A glycine partway along one helix leaves a gap among the side chains of this site. It belongs to the target, a plasmid stabilization protein from Opitutae (possibly one domain of it), and the binder was a nanobody. Every structure and binding effect described here was predicted by computer, and none was measured.

Target sequence: MGFEVILSAQAGRDLESIVRFLAQRNPAAAERLGNALIDDALSLADFPHRGGLLRERPGFRRIVHRPWFVILYRVDETRALVEIVRFWDARQDPAALAGLSLVQE

Starting nanobody: QVQLVESGGGLVQAGGSLRLSCAASGSSEILGTMGWYRQAPGKQRELVAAIRLVSSPNYADSVKGRFTLSRDNAKNTVYLQMNSLKPEDTAVYYCNVRNSREYWGQGTQVTVSS

Modelled complex:
């Protein structure tokens, strides 16, 4: 049974904001970035646990779309859902990335 | 799961217009691709138009300039505005959603008479 990836309202706004910011300088690159971020998020349907757990947000995970984009998400095992909570450009707030520390073994 | 509800098909004279809609029922925004395919009798199903959450629509060459695809992300609904219809546009039009899985509508008949 595969997971379904869904998008919170805030994550939708995050993605639109990221794409719009780049589109002011390079519309074609902005479209490619938006599609790539969507593809990374959708890949979590197959590998929902590949992102590391966060120390500061119990139950939340993150992956990085290189070089700078963080995808924050959670997994609902009972409903087989992956909910994308945030998309984030770590360059605009490096302190926020530091606050998203992974749980260490 | 995702269920697709299509509407807006019918019979129209050449040169006329129709507007198709497809609402994806579910809990949250679809971040994948939504769009329309069509299949005329005896022909293969072909892409008409598709759009992602934050991208421009892309269109089959045969419909560019005549058809406009738009998406209401809050409603998970796409609209296909079909203008300057021609008899060769006659087909069953299928809504398609490609998120984590692929979903198809039941199809709606569009018939363009001369």

Residues are numbered sequentially along each chain, without an antibody numbering scheme. The glycine is the target's Gly34, and the site spanned its helix, a neighboring helix and the N-terminal strand. Each variant was made from, and compared with, the best design so far, called the reference.

## Variant 1: positions 28 and 52

With Ser28→Asp in CDR1 and Arg52→Tyr in CDR2, affinity was predicted to decrease. The binder's Ser28 had rested against the target's Ile6, whereas aspartate put a negative charge near the target's Glu83. Tyrosine replaced the arginine's salt bridge to the target's Asp39 with a hydrogen bond. Either electrostatic change could have been costly, and neither was kept.

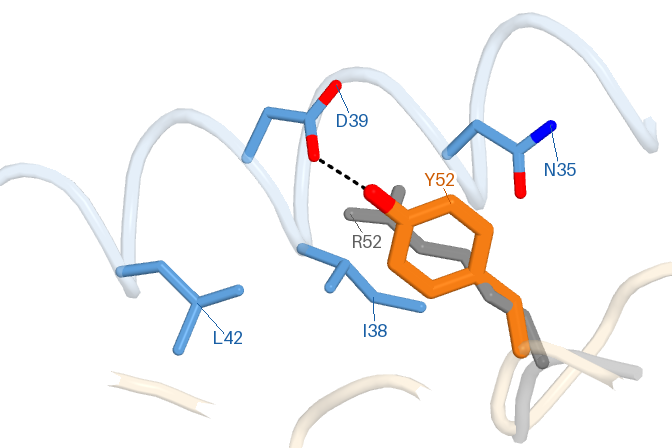
Arg52→Tyr near the target's Asn35, Ile38 and Asp39, with the old side chain gray, the new one orange and target residues blue. The close-ups each come from a single predicted structure, whose polar contacts are dashed; the text goes by what most predictions agree on, which may be fewer bonds.

## Variant 2: positions 27 and 100

The binder bearing Ser27→Phe in CDR1 and Ser100→Gly in CDR3 was modelled as sticking less well than the reference. Phenylalanine reached the target's Glu4 from a previously idle position. Glycine, however, gave up the serine's packing on Glu4 and its hydrogen bond to the target's Val5 backbone, which may have outweighed that gain.

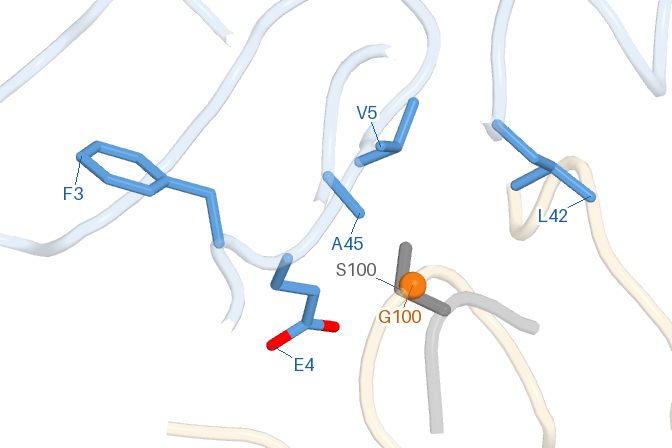
Ser100→Gly beside the target's Phe3, Glu4 and Val5.

## Variant 3: positions 28 and 54

After the binder underwent Ser28→Ile and Val54→Tyr, the complex was expected to form more readily. Isoleucine lay against the target's Glu4 as well as Ile6. In CDR2, valine had touched the target's Leu15, Glu16, Val19 and Gly34; tyrosine left Glu16 but added Glu31 and Asn35, with a backbone hydrogen bond to the latter. A flat ring plausibly suits the space over a glycine, though either mutation could have helped. This became the reference.

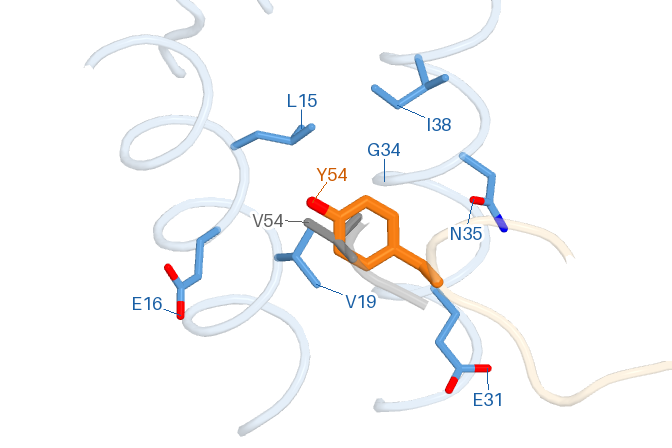
Val54→Tyr among the target's Val19, Glu31, Gly34 and Asn35.

## Variant 4: positions 100 and 101

After Ser100→Phe and Arg101→Ser, both in CDR3, predicted affinity was far lower. In the reference, the serine had only grazed the target's N-terminal strand and nearby helix, while the arginine lay on the target's Gly2. The variant could not be placed reliably on the target, leaving the cause unclear.

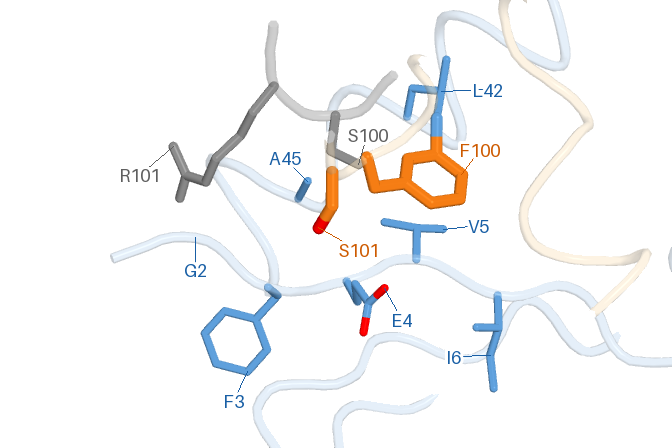
Ser100→Phe and Arg101→Ser, with the target's Gly2 through Ile6.

## Variant 5: positions 54 and 103

Tyr54→Val with Tyr103→Asn likely disfavored complex formation, and strongly. Valine regained the target's Glu16 but lost Glu31 and Asn35. In CDR3, the binder's Tyr103 had hydrogen-bonded to the target's Glu4, which the shorter asparagine no longer contacted steadily. The two losses could not be weighed separately.

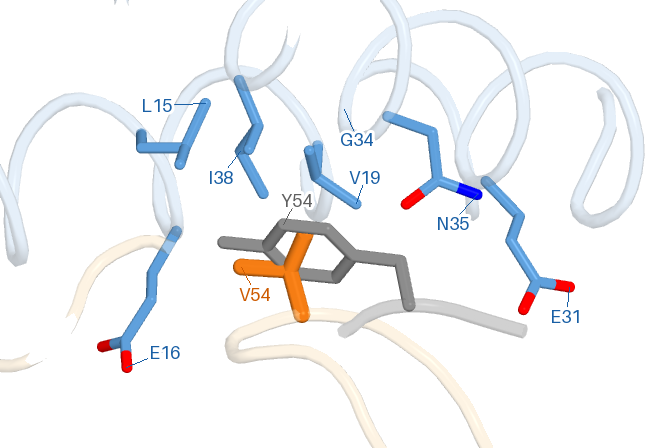
Tyr54→Val near the target's Glu16, Glu31, Gly34 and Asn35.

## Variant 6: positions 55 and 103

The variant with Ser55→Ala in CDR2 and Tyr103→Trp was judged far worse in computed binding. Both mutations removed a hydroxyl from a residue that had hydrogen-bonded to the target, the serine to Asn35 and the tyrosine to Glu4. Those losses may have mattered, but no trustworthy model of the complex emerged.

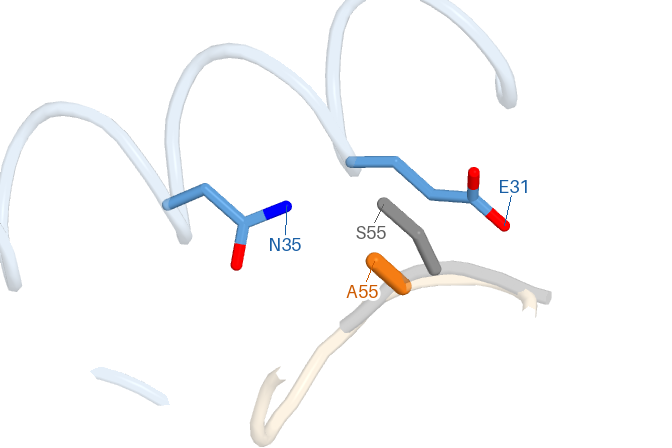
Ser55→Ala, with the target's Glu31 and Asn35.

## Variant 7: positions 33 and 54

With Thr33→Ile in CDR1 and Tyr54→Val, affinity was expected to fall. Neither side chain at binder position 33 touched the target steadily. Valine again lost the target's Glu31 and Asn35, making it the likelier cause, although CDR1 picked up contacts with the target's Ile6 and Leu7.

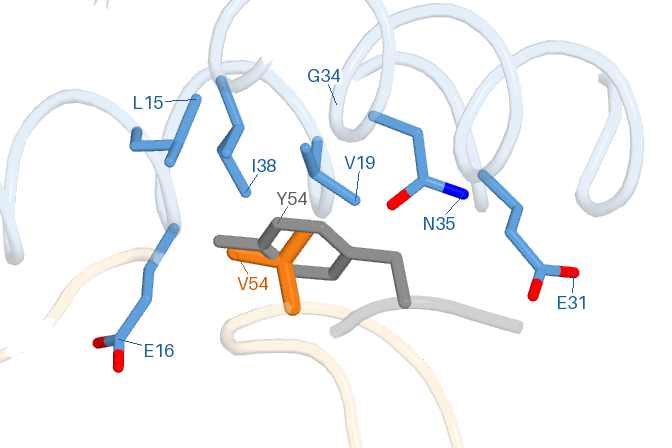
Tyr54→Val near the target's Val19, Glu31, Gly34 and Asn35.

## Variant 8: positions 29 and 31

The binder bearing Glu29→Tyr and Leu31→Gly, both in CDR1, was predicted to stick better than the reference. The glutamate had only brushed the target's Val5. Tyrosine made a backbone-to-backbone hydrogen bond with the target's Leu7, lay across Leu7, Gly12 and Glu16, and hydrogen-bonded to Glu16.

Glycine surrendered nearly all the leucine's packing on the target's Leu7, Ile38 and Leu42, but may have let the loop settle differently. The binder's Arg101 also gained a salt bridge to the target's Glu4. Both mutations entered the reference, their contributions unseparated.

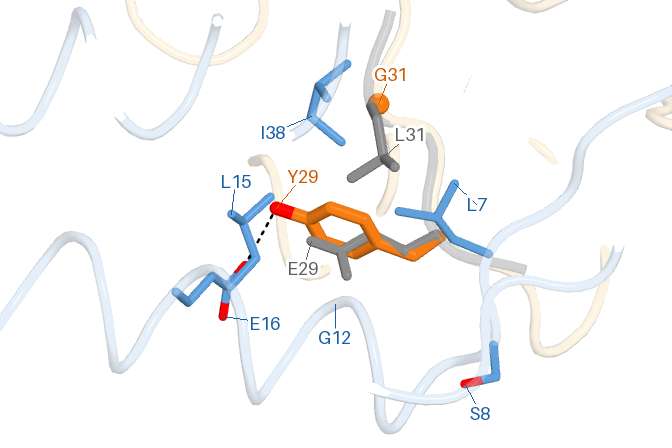
Glu29→Tyr and Leu31→Gly near the target's Leu7, Gly12, Glu16 and Ile38, with the old binder laid onto the new pose.

## Variant 9: positions 29 and 103

Once the binder underwent Tyr29→Ile and Tyr103→His, the complex was expected to form far less readily. Histidine preserved the hydrogen bond to the target's Glu4. Isoleucine kept only the backbone bond to the target's Leu7, so the missing ring and hydroxyl at position 29 seemed the likelier explanation.

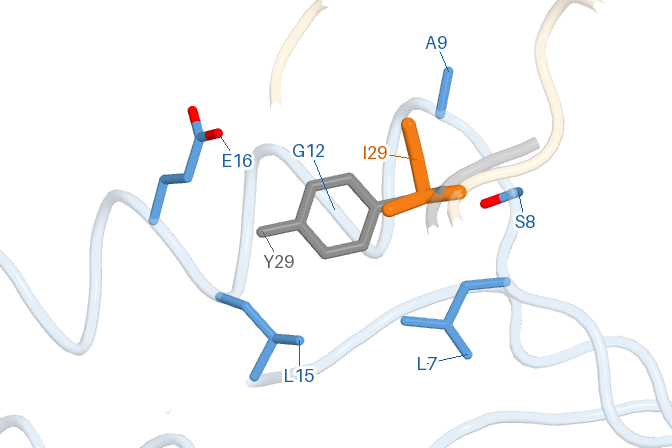
Tyr29→Ile beside the target's Leu7, Gly12 and Glu16.

## Variant 10: positions 29 and 32

After Tyr29→Phe and Gly32→Phe in CDR1, computed affinity was much lower. The binder's Phe32 covered the target's Leu7, Ile38 and Leu42, where glycine had made almost no contact. Yet Phe29 scarcely touched the target, and the binder's Tyr54 lost its backbone bond to the target's Asn35. The missing hydroxyl, the added bulk or both may have unsettled the fit.

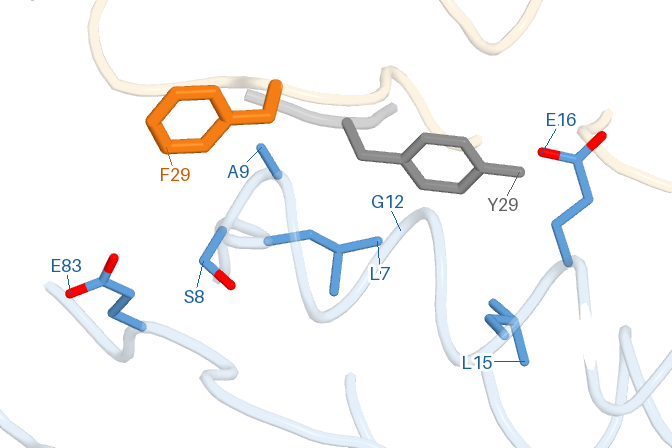
Tyr29→Phe with the target's Leu7, Gly12 and Glu16.

## Variant 11: position 100

Ser100→Asn alone likely disfavored complex formation. Asparagine kept the serine's hydrogen bond to the target's Val5 backbone, added one to the Phe3 backbone and reached Ala45. The binder's neighboring Asn99, however, lost its own bond to the Val5 backbone. The larger side chain may have gained contacts at its neighbor's expense.

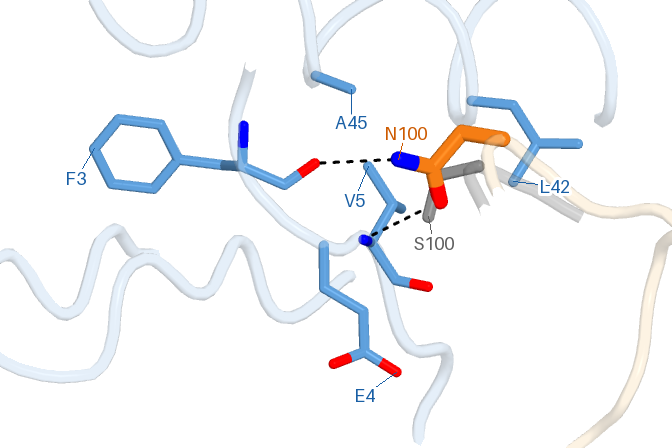
Ser100→Asn beside the target's Phe3, Val5 and Ala45.

## Variant 12: position 99

The Asn99→Gln variant, changed in CDR3, was judged better in predicted binding. Both amides hydrogen-bonded to the target's Val5 backbone and rested on its Leu42, so the contacts did not explain the gain. The extra methylene may have eased the geometry. This became the reference.

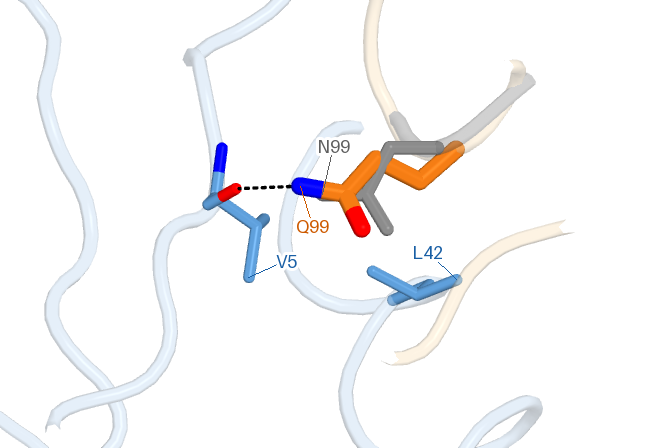
Asn99→Gln with the target's Val5 and Leu42.

## Variant 13: position 29

With Tyr29→Val, affinity was predicted to drop sharply. The backbone bond to the target's Leu7 survived, but the packing on Leu7, Gly12 and Glu16 and the hydrogen bond to Glu16 disappeared. The binder's framework residue Ala74 also lost its backbone bond to Glu16. Backbone pairing apparently could not substitute for the tyrosine side chain.

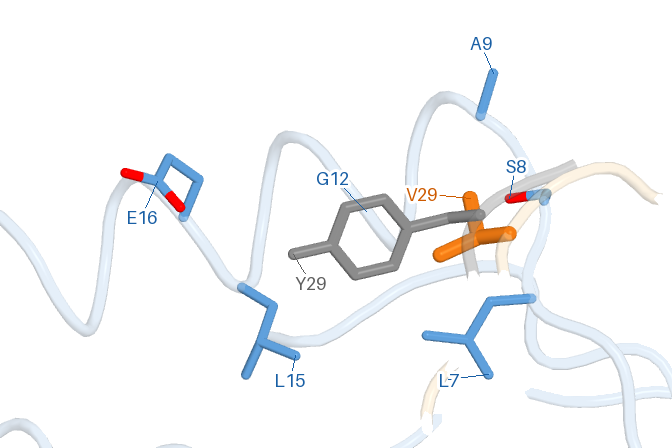
Tyr29→Val near the target's Leu7, Gly12 and Glu16.

## Variant 14: position 52

The binder bearing Arg52→Trp was expected to stick far less well than the reference. Arginine had lain against the target's Asn35 and formed a salt bridge with Asp39. A rigid, neutral indole cannot supply that charge pairing, but the variant had no dependable placement in which to check this explanation.

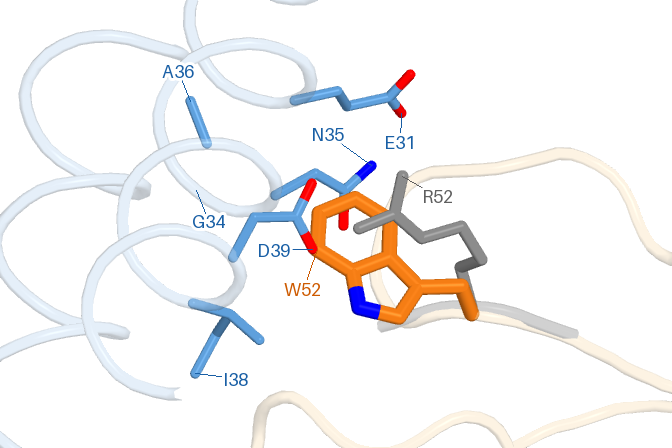
Arg52→Trp near the target's Asn35 and Asp39, with the variant laid onto the earlier design's pose.

## Variant 15: positions 52 and 100

After the binder underwent Arg52→Lys and Ser100→Lys, the modelled complex formed much less readily. Lys52 kept the salt bridge to the target's Asp39 but lost Asn35. Lys100 traded the serine's hold on the target's Val5 for Ala45 and a salt bridge to Asp46, while the binder's Tyr29 lost the target's Glu16. The new charge pair apparently did not compensate, and neither lysine could be blamed alone.

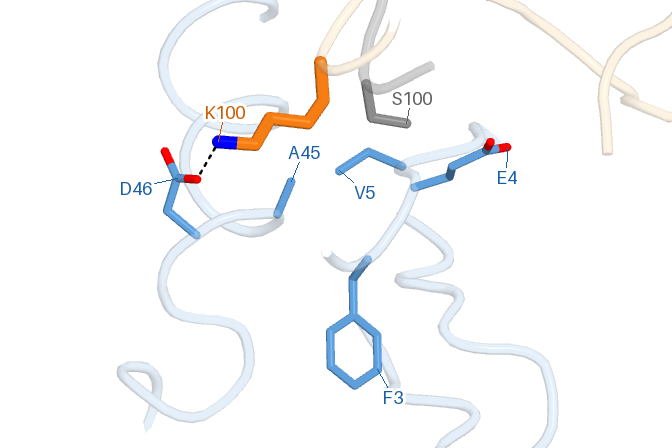
Ser100→Lys with the target's Val5, Ala45 and Asp46.

## Variant 16: positions 52 and 103

After Arg52→Asn and Tyr103→Asn, predicted affinity was far lower. The binder's Asn52 only skimmed the target's Asn35 and made no salt bridge to Asp39, while Asn103 lost the target's Glu4. Both replacements were probably too short to reach their acidic partners.

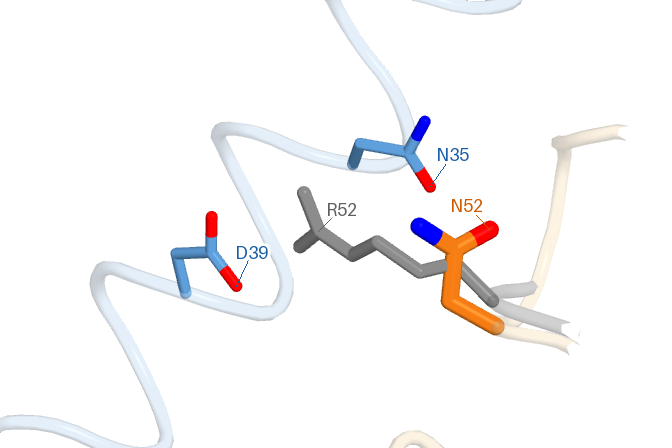
Arg52→Asn beside the target's Asn35 and Asp39.

## Variant 17: position 29

Tyr29→Arg likely disfavored complex formation by a wide margin. Arginine might have paired with the target's Glu16, but instead lay near the like-charged Arg13 and kept only the backbone bond to Leu7. Repulsion may have contributed, although uncharged valine had also fared far worse, pointing to the loss of tyrosine's contacts as the common cause.

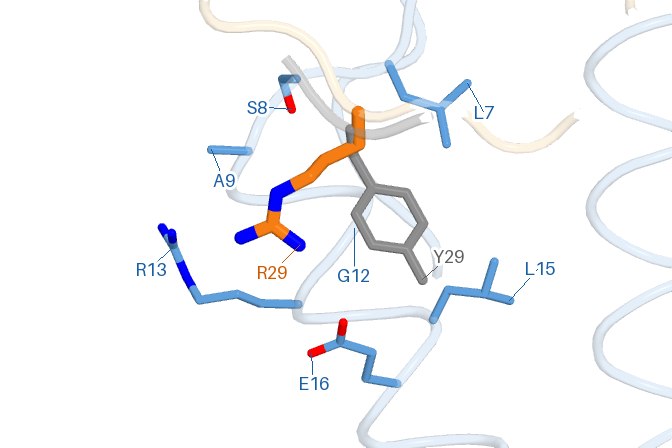
Tyr29→Arg near the target's Leu7, Arg13 and Glu16.

## Variant 18: position 54

The variant with Tyr54→Val alone was judged far worse in computed binding. Valine still touched the target's Val19 and Gly34 but lost Glu31 and Asn35, including the backbone hydrogen bond. With no accompanying mutation, this isolated the tyrosine's value and suggested that its broad ring seated CDR2 against the helix.

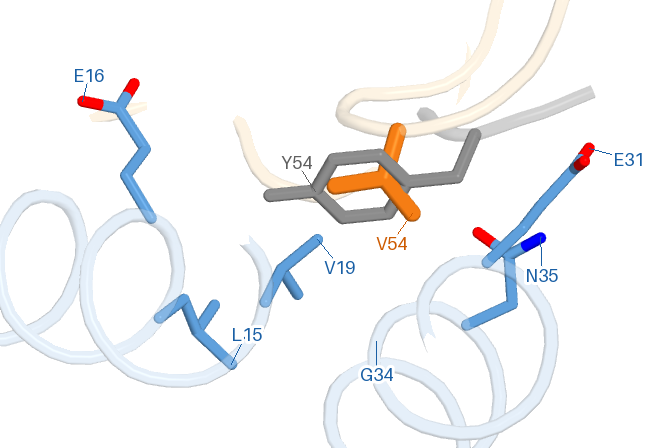
Tyr54→Val among the target's Val19, Glu31, Gly34 and Asn35.

## The final design and the target's preferences

The best design overall was variant 12, carrying Ser28→Ile, Glu29→Tyr, Leu31→Gly, Val54→Tyr and Asn99→Gln. It was predicted to bind far better than the starting nanobody, with a confidently modelled interface.

Final nanobody: QVQLVESGGGLVQAGGSLRLSCAASGSIYIGGTMGWYRQAPGKQRELVAAIRLYSSPNYADSVKGRFTLSRDNAKNTVYLQMNSLKPEDTAVYYCNVRQSREYWGQGTQVTVSS

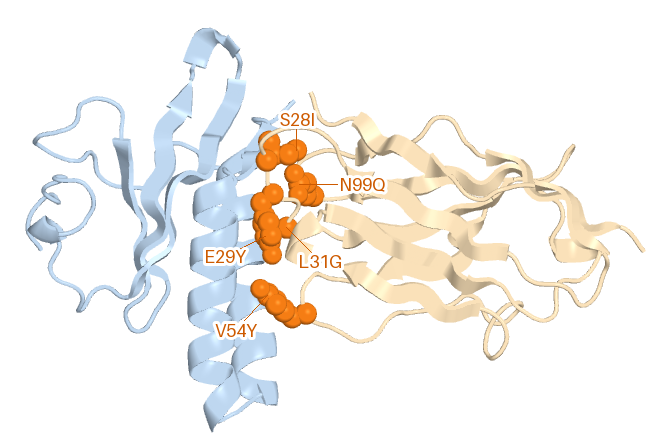
The whole final complex, with the target pale blue, the binder pale orange and side chains that differ from the start as orange spheres.

The predictions favored tyrosines at binder positions 29 and 54, each lying over a helical glycine of the target. The first spanned Leu7, Gly12 and Glu16, and the second covered Val19, Glu31, Gly34 and Asn35. Arginine was preferred at binder position 52, where it both rested on the target's Asn35 and paired with Asp39.

Along the target's N-terminal strand, the predictions favored glutamine at binder position 99 and a small serine at 100, both bonding to the Val5 backbone. The binder's Arg101 and Tyr103 engaged the target's Glu4, and its Ser55 bonded to the target's Asn35, though none of these was tested alone.

The predictions argued against small branched side chains at binder positions 29 and 54, positive charge near the target's Arg13, neutral replacements at binder position 52 and larger residues at 100. They did not reward new contacts that came at the expense of this arrangement.